The target is a SLAP domain-containing protein from Bacilli.

Target sequence: MTQTLQFEAAWDKTIANKDREKIKQEFIRVKENLSKEEKIQFTTLGHAINHKGELLVTVLVHNTSNSDFTFHHDTIQYHANGELIAGHIFTIPRLVIEKETSIPWTFIFPKQQILKKEIPSNGVILINKTSISGGFPSSTTDR

Starting nanobody, numbered sequentially along the chain: EVQLVESGGGLVQAGGSLRLSCVASGIRVRHKALAWYRQPPGNERDWVATISNVNTNYADSVKGRFTVSRDNAKNTLYLQMNSLEPEDTATYYCWDLQRDIWGQGTLVTVSS

The predicted pose of the binder on its target:
Amino acid sequence: MTQTLQFEAAWDKTIANKDREKIKQEFIRVKENLSKEEKIQFTTLGHAINHKGELLVTVLVHNTSNSDFTFHHDTIQYHANGELIAGHIFTIPRLVIEKETSIPWTFIFPKQQILKKEIPSNGVILINKTSISGGFPSSTTDR
Amino acid sequence: EVQLVESGGGLVQAGGSLRLSCVASGIRVRHKALAWYRQPPGNERDWVATISNVNTNYADSVKGRFTVSRDNAKNTLYLQMNSLEPEDTATYYCWDLQRDIWGQGTLVTVSS
């Protein structure tokens, strides 16, 4: 696999060296286990709650396909301990993930989309899961 | 077409062990987020464990007794259950988190 790691321009300018090295090591650890059948895959790096009560989930986004990817009306869900923790629809036109490229990103889930009080750190991100429960509100900017 | 088929259930005495299998078709178990759930008689399904490409997580009630693993060559997910207790009596299901696909289940009965 010829997967490479890149940083979005704003991330690249602001990330501390120690955080960059941690992300690089995590990419090296997982890249040989990425699937070619799943075009977009995620590795959870961590989560936080900001001062607005929003859930920030930081991931490596892996585009293992042969074409560029951009989030457009994609449902993103954070699941942990057998439960749906948060879900939201994302459109992020400024983030273009090139073919065979992994990139760190932080999804920001609005407070009202957080379904659980406790938020486990070792959850998984799913994209466009076919679960029934009805739609989620969408975001057309940022994150 | 994606299908998951559980097997290996049966009757076992408390303190015993069983290994459940979940054979997949239509997907490769490698890299997938897959889970084990159980449904005790007359109760709702309870989460048991999840395996992903990053880690494996367990419900508190089974930590240290149950282990999830996968055999990519056989396209099979396993649940090794040790130190079984009567409270572990349930129908056990494997589940594909992304596709929301469940197997038909395999019954485990733990006698006291």
């Amino acid at each position: 696999m010829t997967q490479t790691l890149q940083f979005e321009a704003a991330w690249d300018k602001t990330i501390a060296n120690k955080d960059r090295e941690k992300i690089k090591q995590e990419f090296i650890r997982v890249k040989e286990n990425l699937s070619k059948e799943e075009k977009i895959q995620f590795t959870t790096l961590g989560h936080a709650i900001n001062h607005k009560g929003e859930l920030l989930v930081t991931v490596l986004v892996h585009n293992t396909s042969n074409s560029d990817f951009t989030f457009h009306h994609d449902t993103i869900q954070y699941h942990a301990n057998g439960e749906l923790i948060a879900g939201h629809i994302f459109t992020i036109p400024r983030l273009v993930i090139e073919k065979e490229t992994s990139i760190p990103w932080t999804f920001i889930f609005p407070k009202q989309q957080i379904l659980k009080k406790e938020i486990p750190s070792n959850g998984v991100i799913l994209i466009n899961k076919t679960s029934i429960s009805g739609g989620f509100p969408s975001s057309t900017t940022d994150r | 077409e994606v299908q998951l088929v559980e097997s290996g259930g049966g009757l076992v005495q408390a303190g015993g062990s069983l290994r459940l299998s979940c054979v997949a078709s239509g997907i490769r178990v490698r890299h997938k987020a897959l889970a084990w759930y159980r449904q005790p008689p007359g109760n709702e399904r309870d989460w048991v464990a999840t395996i992903s490409n990053v880690n494996t997580n367990y419900a508190d009630s089974v930590k240290g007794r149950f282990t999830v693993s996968r055999d990519n060559a056989k396209n099979t997910l396993y649940l090794q259950m040790n130190s079984l207790e009567p409270e572990d009596t349930a129908t056990y299901y494997c589940w594909d988190l992304q596709r929301d696909i469940w197997g038909q289940g395999t019954l485990v009965t733990v006698s006291s």

All structures and binding outcomes here are a computer model's predictions, not measurements.

What happens when the starting nanobody, our template, takes Asp100→Asn in CDR3?

Prediction: The variant ranks worse. Asp100 forms a salt bridge with the target's Lys129, whereas the Asn variant has no reliable pose. Since Asn is similar in size but neutral, the charge probably matters.

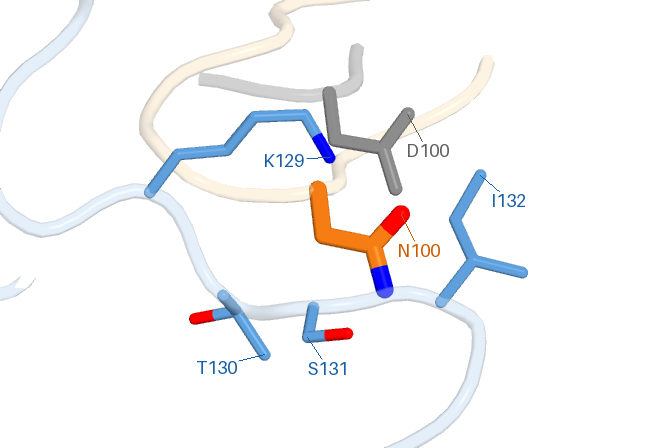
Asp100→Asn, with the old side chain gray, the new one orange and target residues Lys129 to Ile132 blue. Dashes in these pictures mark polar contacts in a single prediction; the text follows the consensus of the predictions, so the two can differ.

How does Arg30→Leu in CDR1 fare?

Prediction: It is tolerated, ranking about the same, and the template stays. Arg30 only grazes the target's Glu32 and Asn33, while Leu rests against Asn33. However, the pose shifts, costing the binder's His31 a hydrogen bond and its Lys32 a salt bridge, which may cancel any gain.

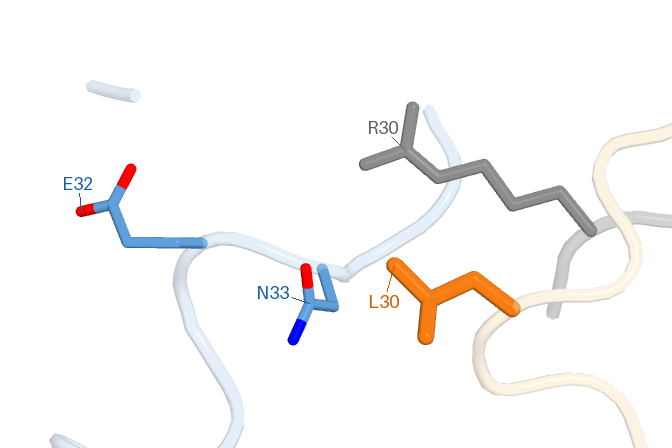
Arg30→Leu beside the target's Glu32 and Asn33.

What about Val54→Pro in CDR2?

Prediction: The calculation disfavors it. Val54 lies against the target's Thr43, but with Pro the binder cannot be placed confidently. Proline restricts the backbone and may distort the loop.

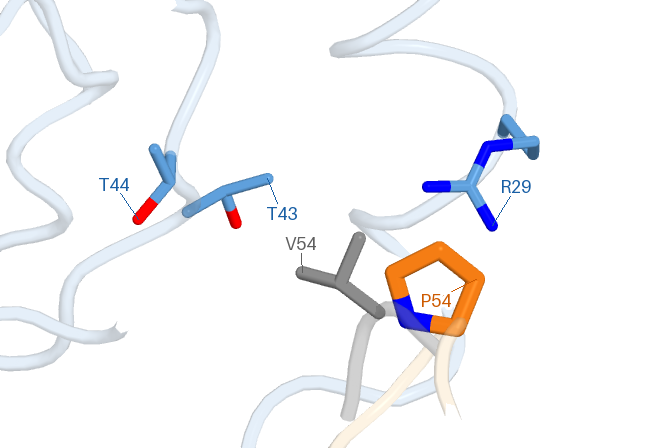
Val54→Pro with the target's Arg29, Thr43 and Thr44.

What does Asp100→Tyr do?

Prediction: Predicted affinity falls, and the pose is uncertain. Like Asn, Tyr can form hydrogen bonds but no salt bridge with the target's Lys129, again suggesting a need for negative charge.

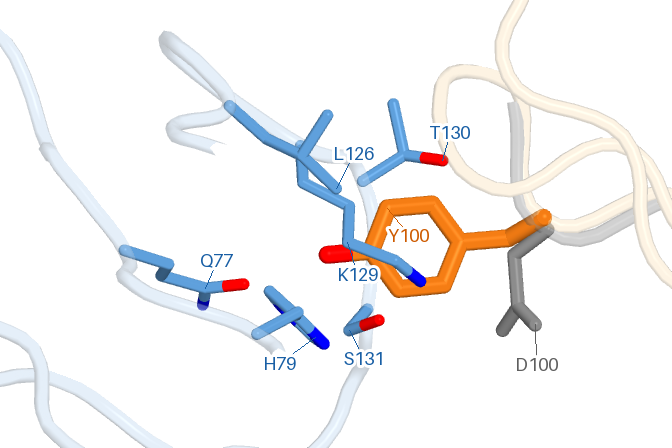
Asp100→Tyr overlaid on the template's pose, near the target's His79, Leu126 and Lys129.

How does the pair Lys32→Asn/Leu97→Gln compare?

Prediction: It ranks worse, with no dependable pose. In the template, Lys32 pairs with the target's Glu38, and the Leu97 backbone hydrogen-bonds to the target's Lys129. Either the lost charge or the more polar side chain at 97 could be responsible.

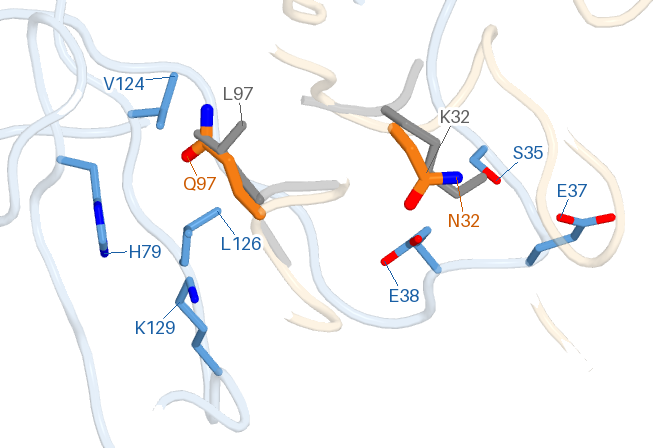
Lys32→Asn/Leu97→Gln on the template's pose, with the target's Glu38, Leu126 and Lys129.

And Lys32→Glu/Asn55→Leu/Arg99→Tyr?

Prediction: The combination is predicted to be damaging, and its placement is unresolved. Glu32 would plausibly repel the target's Glu38. Yet Asn55 brushes the target's Asn122 and the Arg99 backbone bonds to its Thr130, so those substitutions may also contribute.

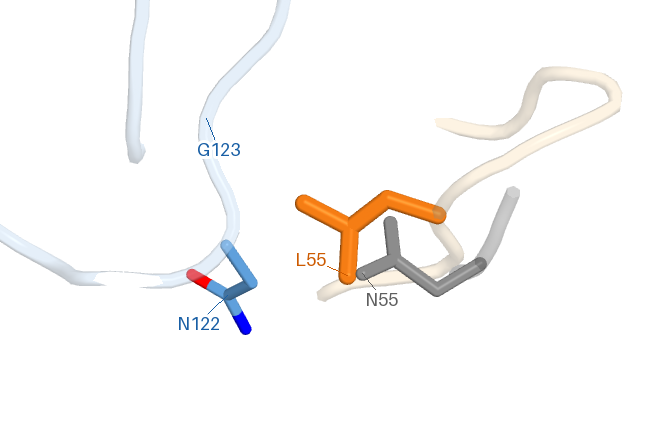
Asn55→Leu on the template's pose, beside the target's Asn122 and Gly123.

What follows from Asn53→Met/Asn55→Asp/Trp95→Leu?

Prediction: Predicted affinity rises sharply, and this variant becomes the template. Asn53 hardly reaches the target's Phe42 and Thr43, whereas Met53 settles against its Leu34. Asp55 sits more closely against the target's Asn122, while Leu95 gives up the contact Trp made with the target's Lys129. Hydrophobic packing by Met is an appealing explanation, but the three effects cannot be separated.

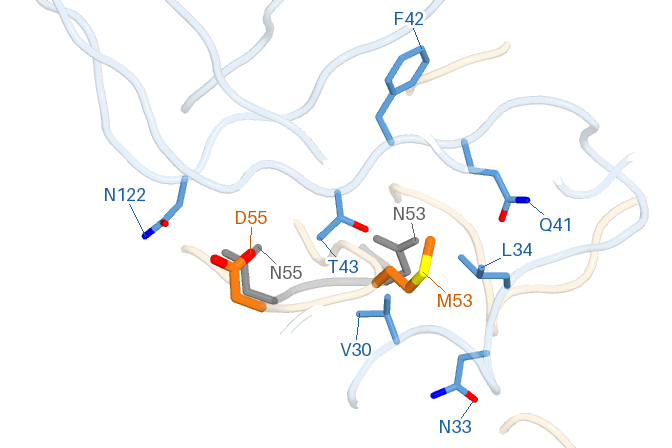
Asn53→Met/Asn55→Asp among the target's Leu34, Phe42, Thr43 and Asn122.

Where does Arg28→Lys/His31→Phe/Met53→Ile rank?

Prediction: It ranks worse. Lys28 keeps little of Arg's contact with the target's Glu37. Phe31 lies along target residues 33 to 35 but cannot make His's hydrogen bond to the Asn33 backbone. Ile53 meets the target's polar Asn33 instead of Leu34. Any of these could account for the decline.

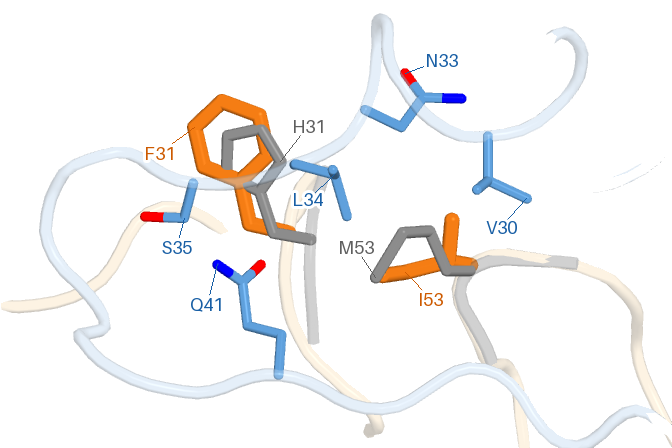
His31→Phe/Met53→Ile with the target's Asn33, Leu34 and Ser35.

What is the effect of Val54→Ile/Asp100→Thr?

Prediction: Predicted affinity decreases. Val54 leans on the target's Arg29 in this template, while Ile54 only skims its Glu26 and Thr44. Thr100 replaces the salt bridge to the target's Lys129 with a hydrogen bond, and the binder's Asn57 loses its bond to the target's Asn122 backbone. This pair alone cannot tell us which substitution is costly.

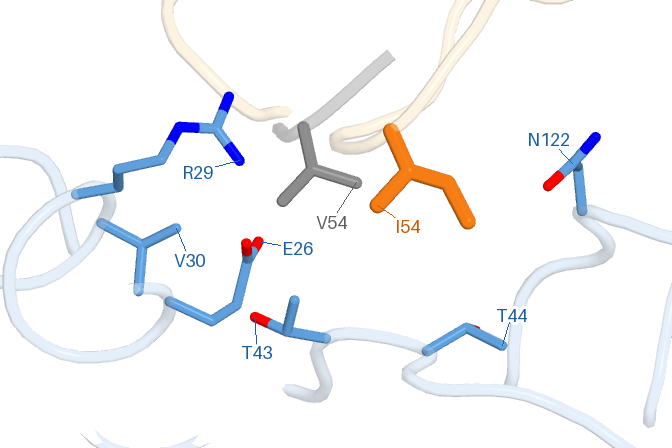
Val54→Ile near the target's Glu26, Arg29 and Thr44.

What does Val54→Ile do alone?

Prediction: It is favored by the calculation and joins the template. The larger side chain keeps contact with the target's Arg29 and also reaches Asn33. This points to Thr100 as the liability in the previous pair.

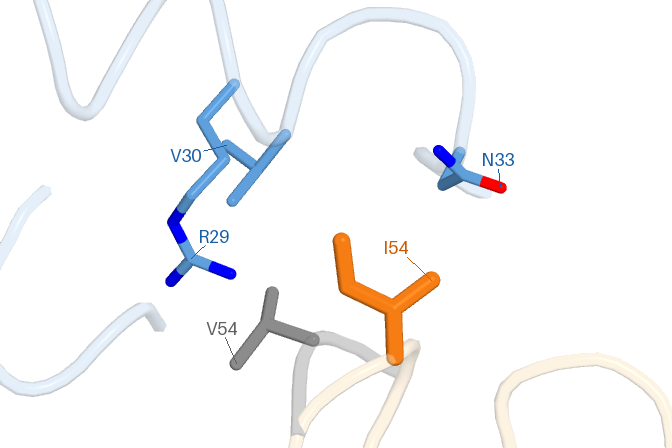
Val54→Ile, with the earlier binder overlaid on the new pose, by the target's Arg29, Val30 and Asn33.

How about Ile54→Leu/Asp55→Glu/Asn57→Lys?

Prediction: The variant ranks far worse and has no trustworthy pose. In the template, Ile54 fits against the target's Arg29 and Asn33, Asp55 now forms a salt bridge with that arginine, and Asn57 hydrogen-bonds to the target's Asn122. Altering branching, reach and charge together may disrupt this patch.

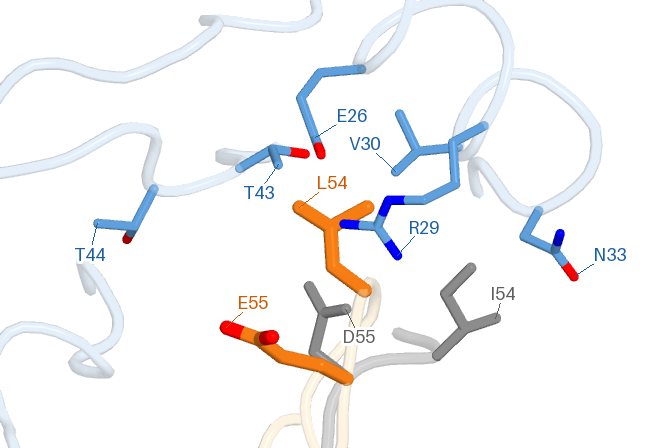
Ile54→Leu/Asp55→Glu on the template's pose, with the target's Glu26, Arg29 and Asn33.

What comes of Leu97→Ile/Arg99→His?

Prediction: Predicted affinity falls steeply, leaving the pose in doubt. Leu97 bonds to the target's Lys129 through its backbone, and Arg99 only brushes that lysine and the neighboring Thr130. These contacts do not explain so large a loss, though CDR3 may change shape.

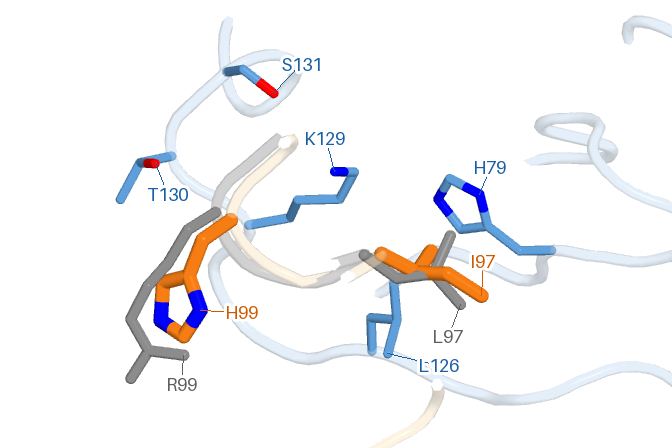
Leu97→Ile/Arg99→His near the target's Leu126, Lys129 and Thr130.

How does Ser52→Tyr/Asp55→Gln/Gln98→Leu perform?

Prediction: It is disfavored, despite new contacts. Where Ser52 scarcely meets the target's Val124, Tyr covers it and hydrogen-bonds to the target's Phe42 backbone. The binder's Ile54 also gains the target's Val30. However, Gln55 trades the salt bridge with the target's Arg29 for a bond to its Asn122 backbone. Leu98 stays against the target's Lys129 but exchanges a bond to its Ile127 for a backbone bond to Thr130. The losses may outweigh the gains.

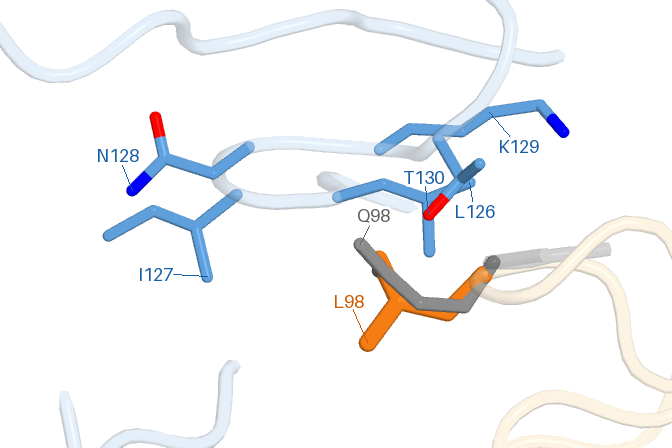
Gln98→Leu alongside target residues Leu126 to Thr130.

What should we expect from Lys32→His/Asn57→Lys/Asp100→Asn?

Prediction: It is predicted to be severely damaging, and no convincing pose emerges. It removes the charges that pair with the target's Glu38 and Lys129 and replaces the side chain bonded to its Asn122, so several losses probably add up.

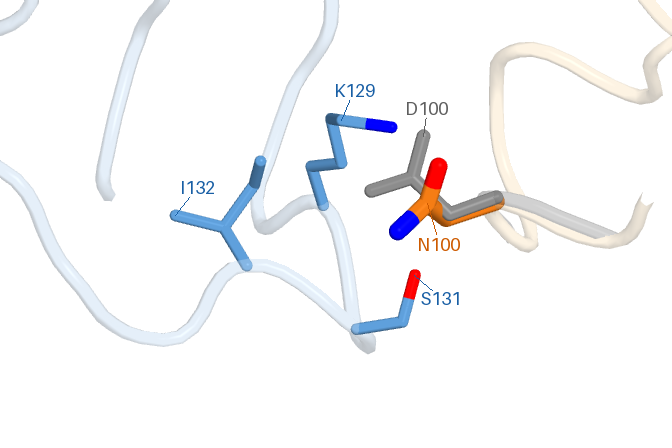
Asp100→Asn on the template's pose, with the target's Lys129, Ser131 and Ile132.

What happens with Gln98→Asp?

Prediction: The calculation strongly disfavors it and cannot place the binder reliably. Gln98 hydrogen-bonds to the target's Ile127 backbone and lies against Lys129. Asp is shorter and its side chain cannot donate a hydrogen bond, which may matter more than any attraction to that lysine.

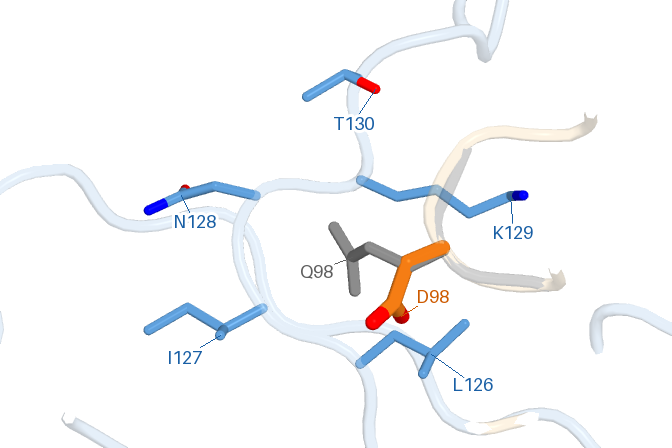
Gln98→Asp on the template's pose, beside the target's Ile127 and Lys129.

How does His31→Ser/Thr56→Gly fare?

Prediction: It is predicted to be advantageous and becomes the template. His31 lies along target residues 33 to 35, bonding to the Asn33 backbone. Ser31 instead hydrogen-bonds to the target's Gln41, and the binder's Arg30 takes over that stretch, perhaps because Ser leaves room. The binder's Asn57 loses its bond to the target's Asn122 backbone. Position 56 makes no lasting contact either way, but Gly could help through loop flexibility.

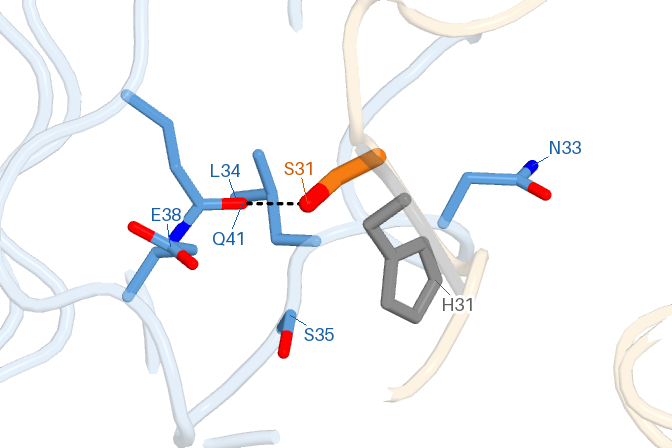
His31→Ser with the target's Asn33, Leu34, Ser35 and Gln41.

The best design overall carries His31→Ser/Asn53→Met/Val54→Ile/Asn55→Asp/Thr56→Gly/Trp95→Leu. It ranks far better than the start and has a confidently predicted interface.

Final sequence: EVQLVESGGGLVQAGGSLRLSCVASGIRVRSKALAWYRQPPGNERDWVATISMIDGNYADSVKGRFTVSRDNAKNTLYLQMNSLEPEDTATYYCLDLQRDIWGQGTLVTVSS

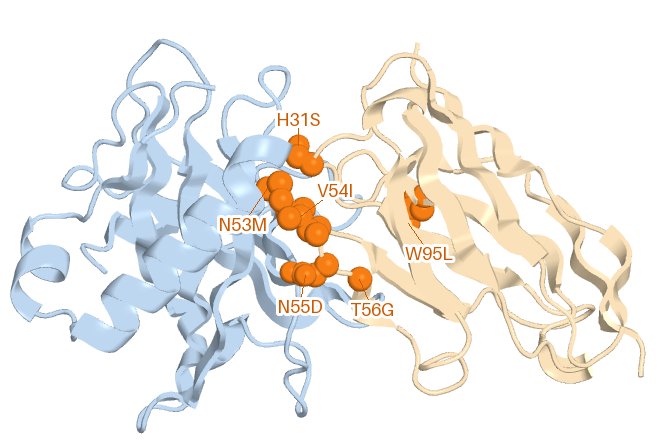
The final complex, with the target pale blue, the binder pale orange and the substituted side chains as orange spheres.

What, then, does this target want from a binder? The predictions favor hydrophobic side chains at binder positions 53 and 54, here Met and Ile, against the target's Arg29, Val30, Asn33 and Leu34. Around them they favor complementary charges: the binder's Asp55 and Asp100 face the target's Arg29 and Lys129, while the binder's Arg28, Lys32 and Arg99 meet the target's Glu37 and Glu38. They also favor Gln98 for reaching the target's backbone, and a small polar Ser31, at least together with Gly56. The framework's Tyr37 and Trp47 contact the target around Gly82 but remain untested.

The clearest things to avoid, by these predictions, are neutralizing Asp100, shortening Gln98 to Asp and putting Pro at 54. Replacing Lys32, Asp55, Asn57, Leu97 or Arg99 also looks risky, although that evidence comes only from combined substitutions.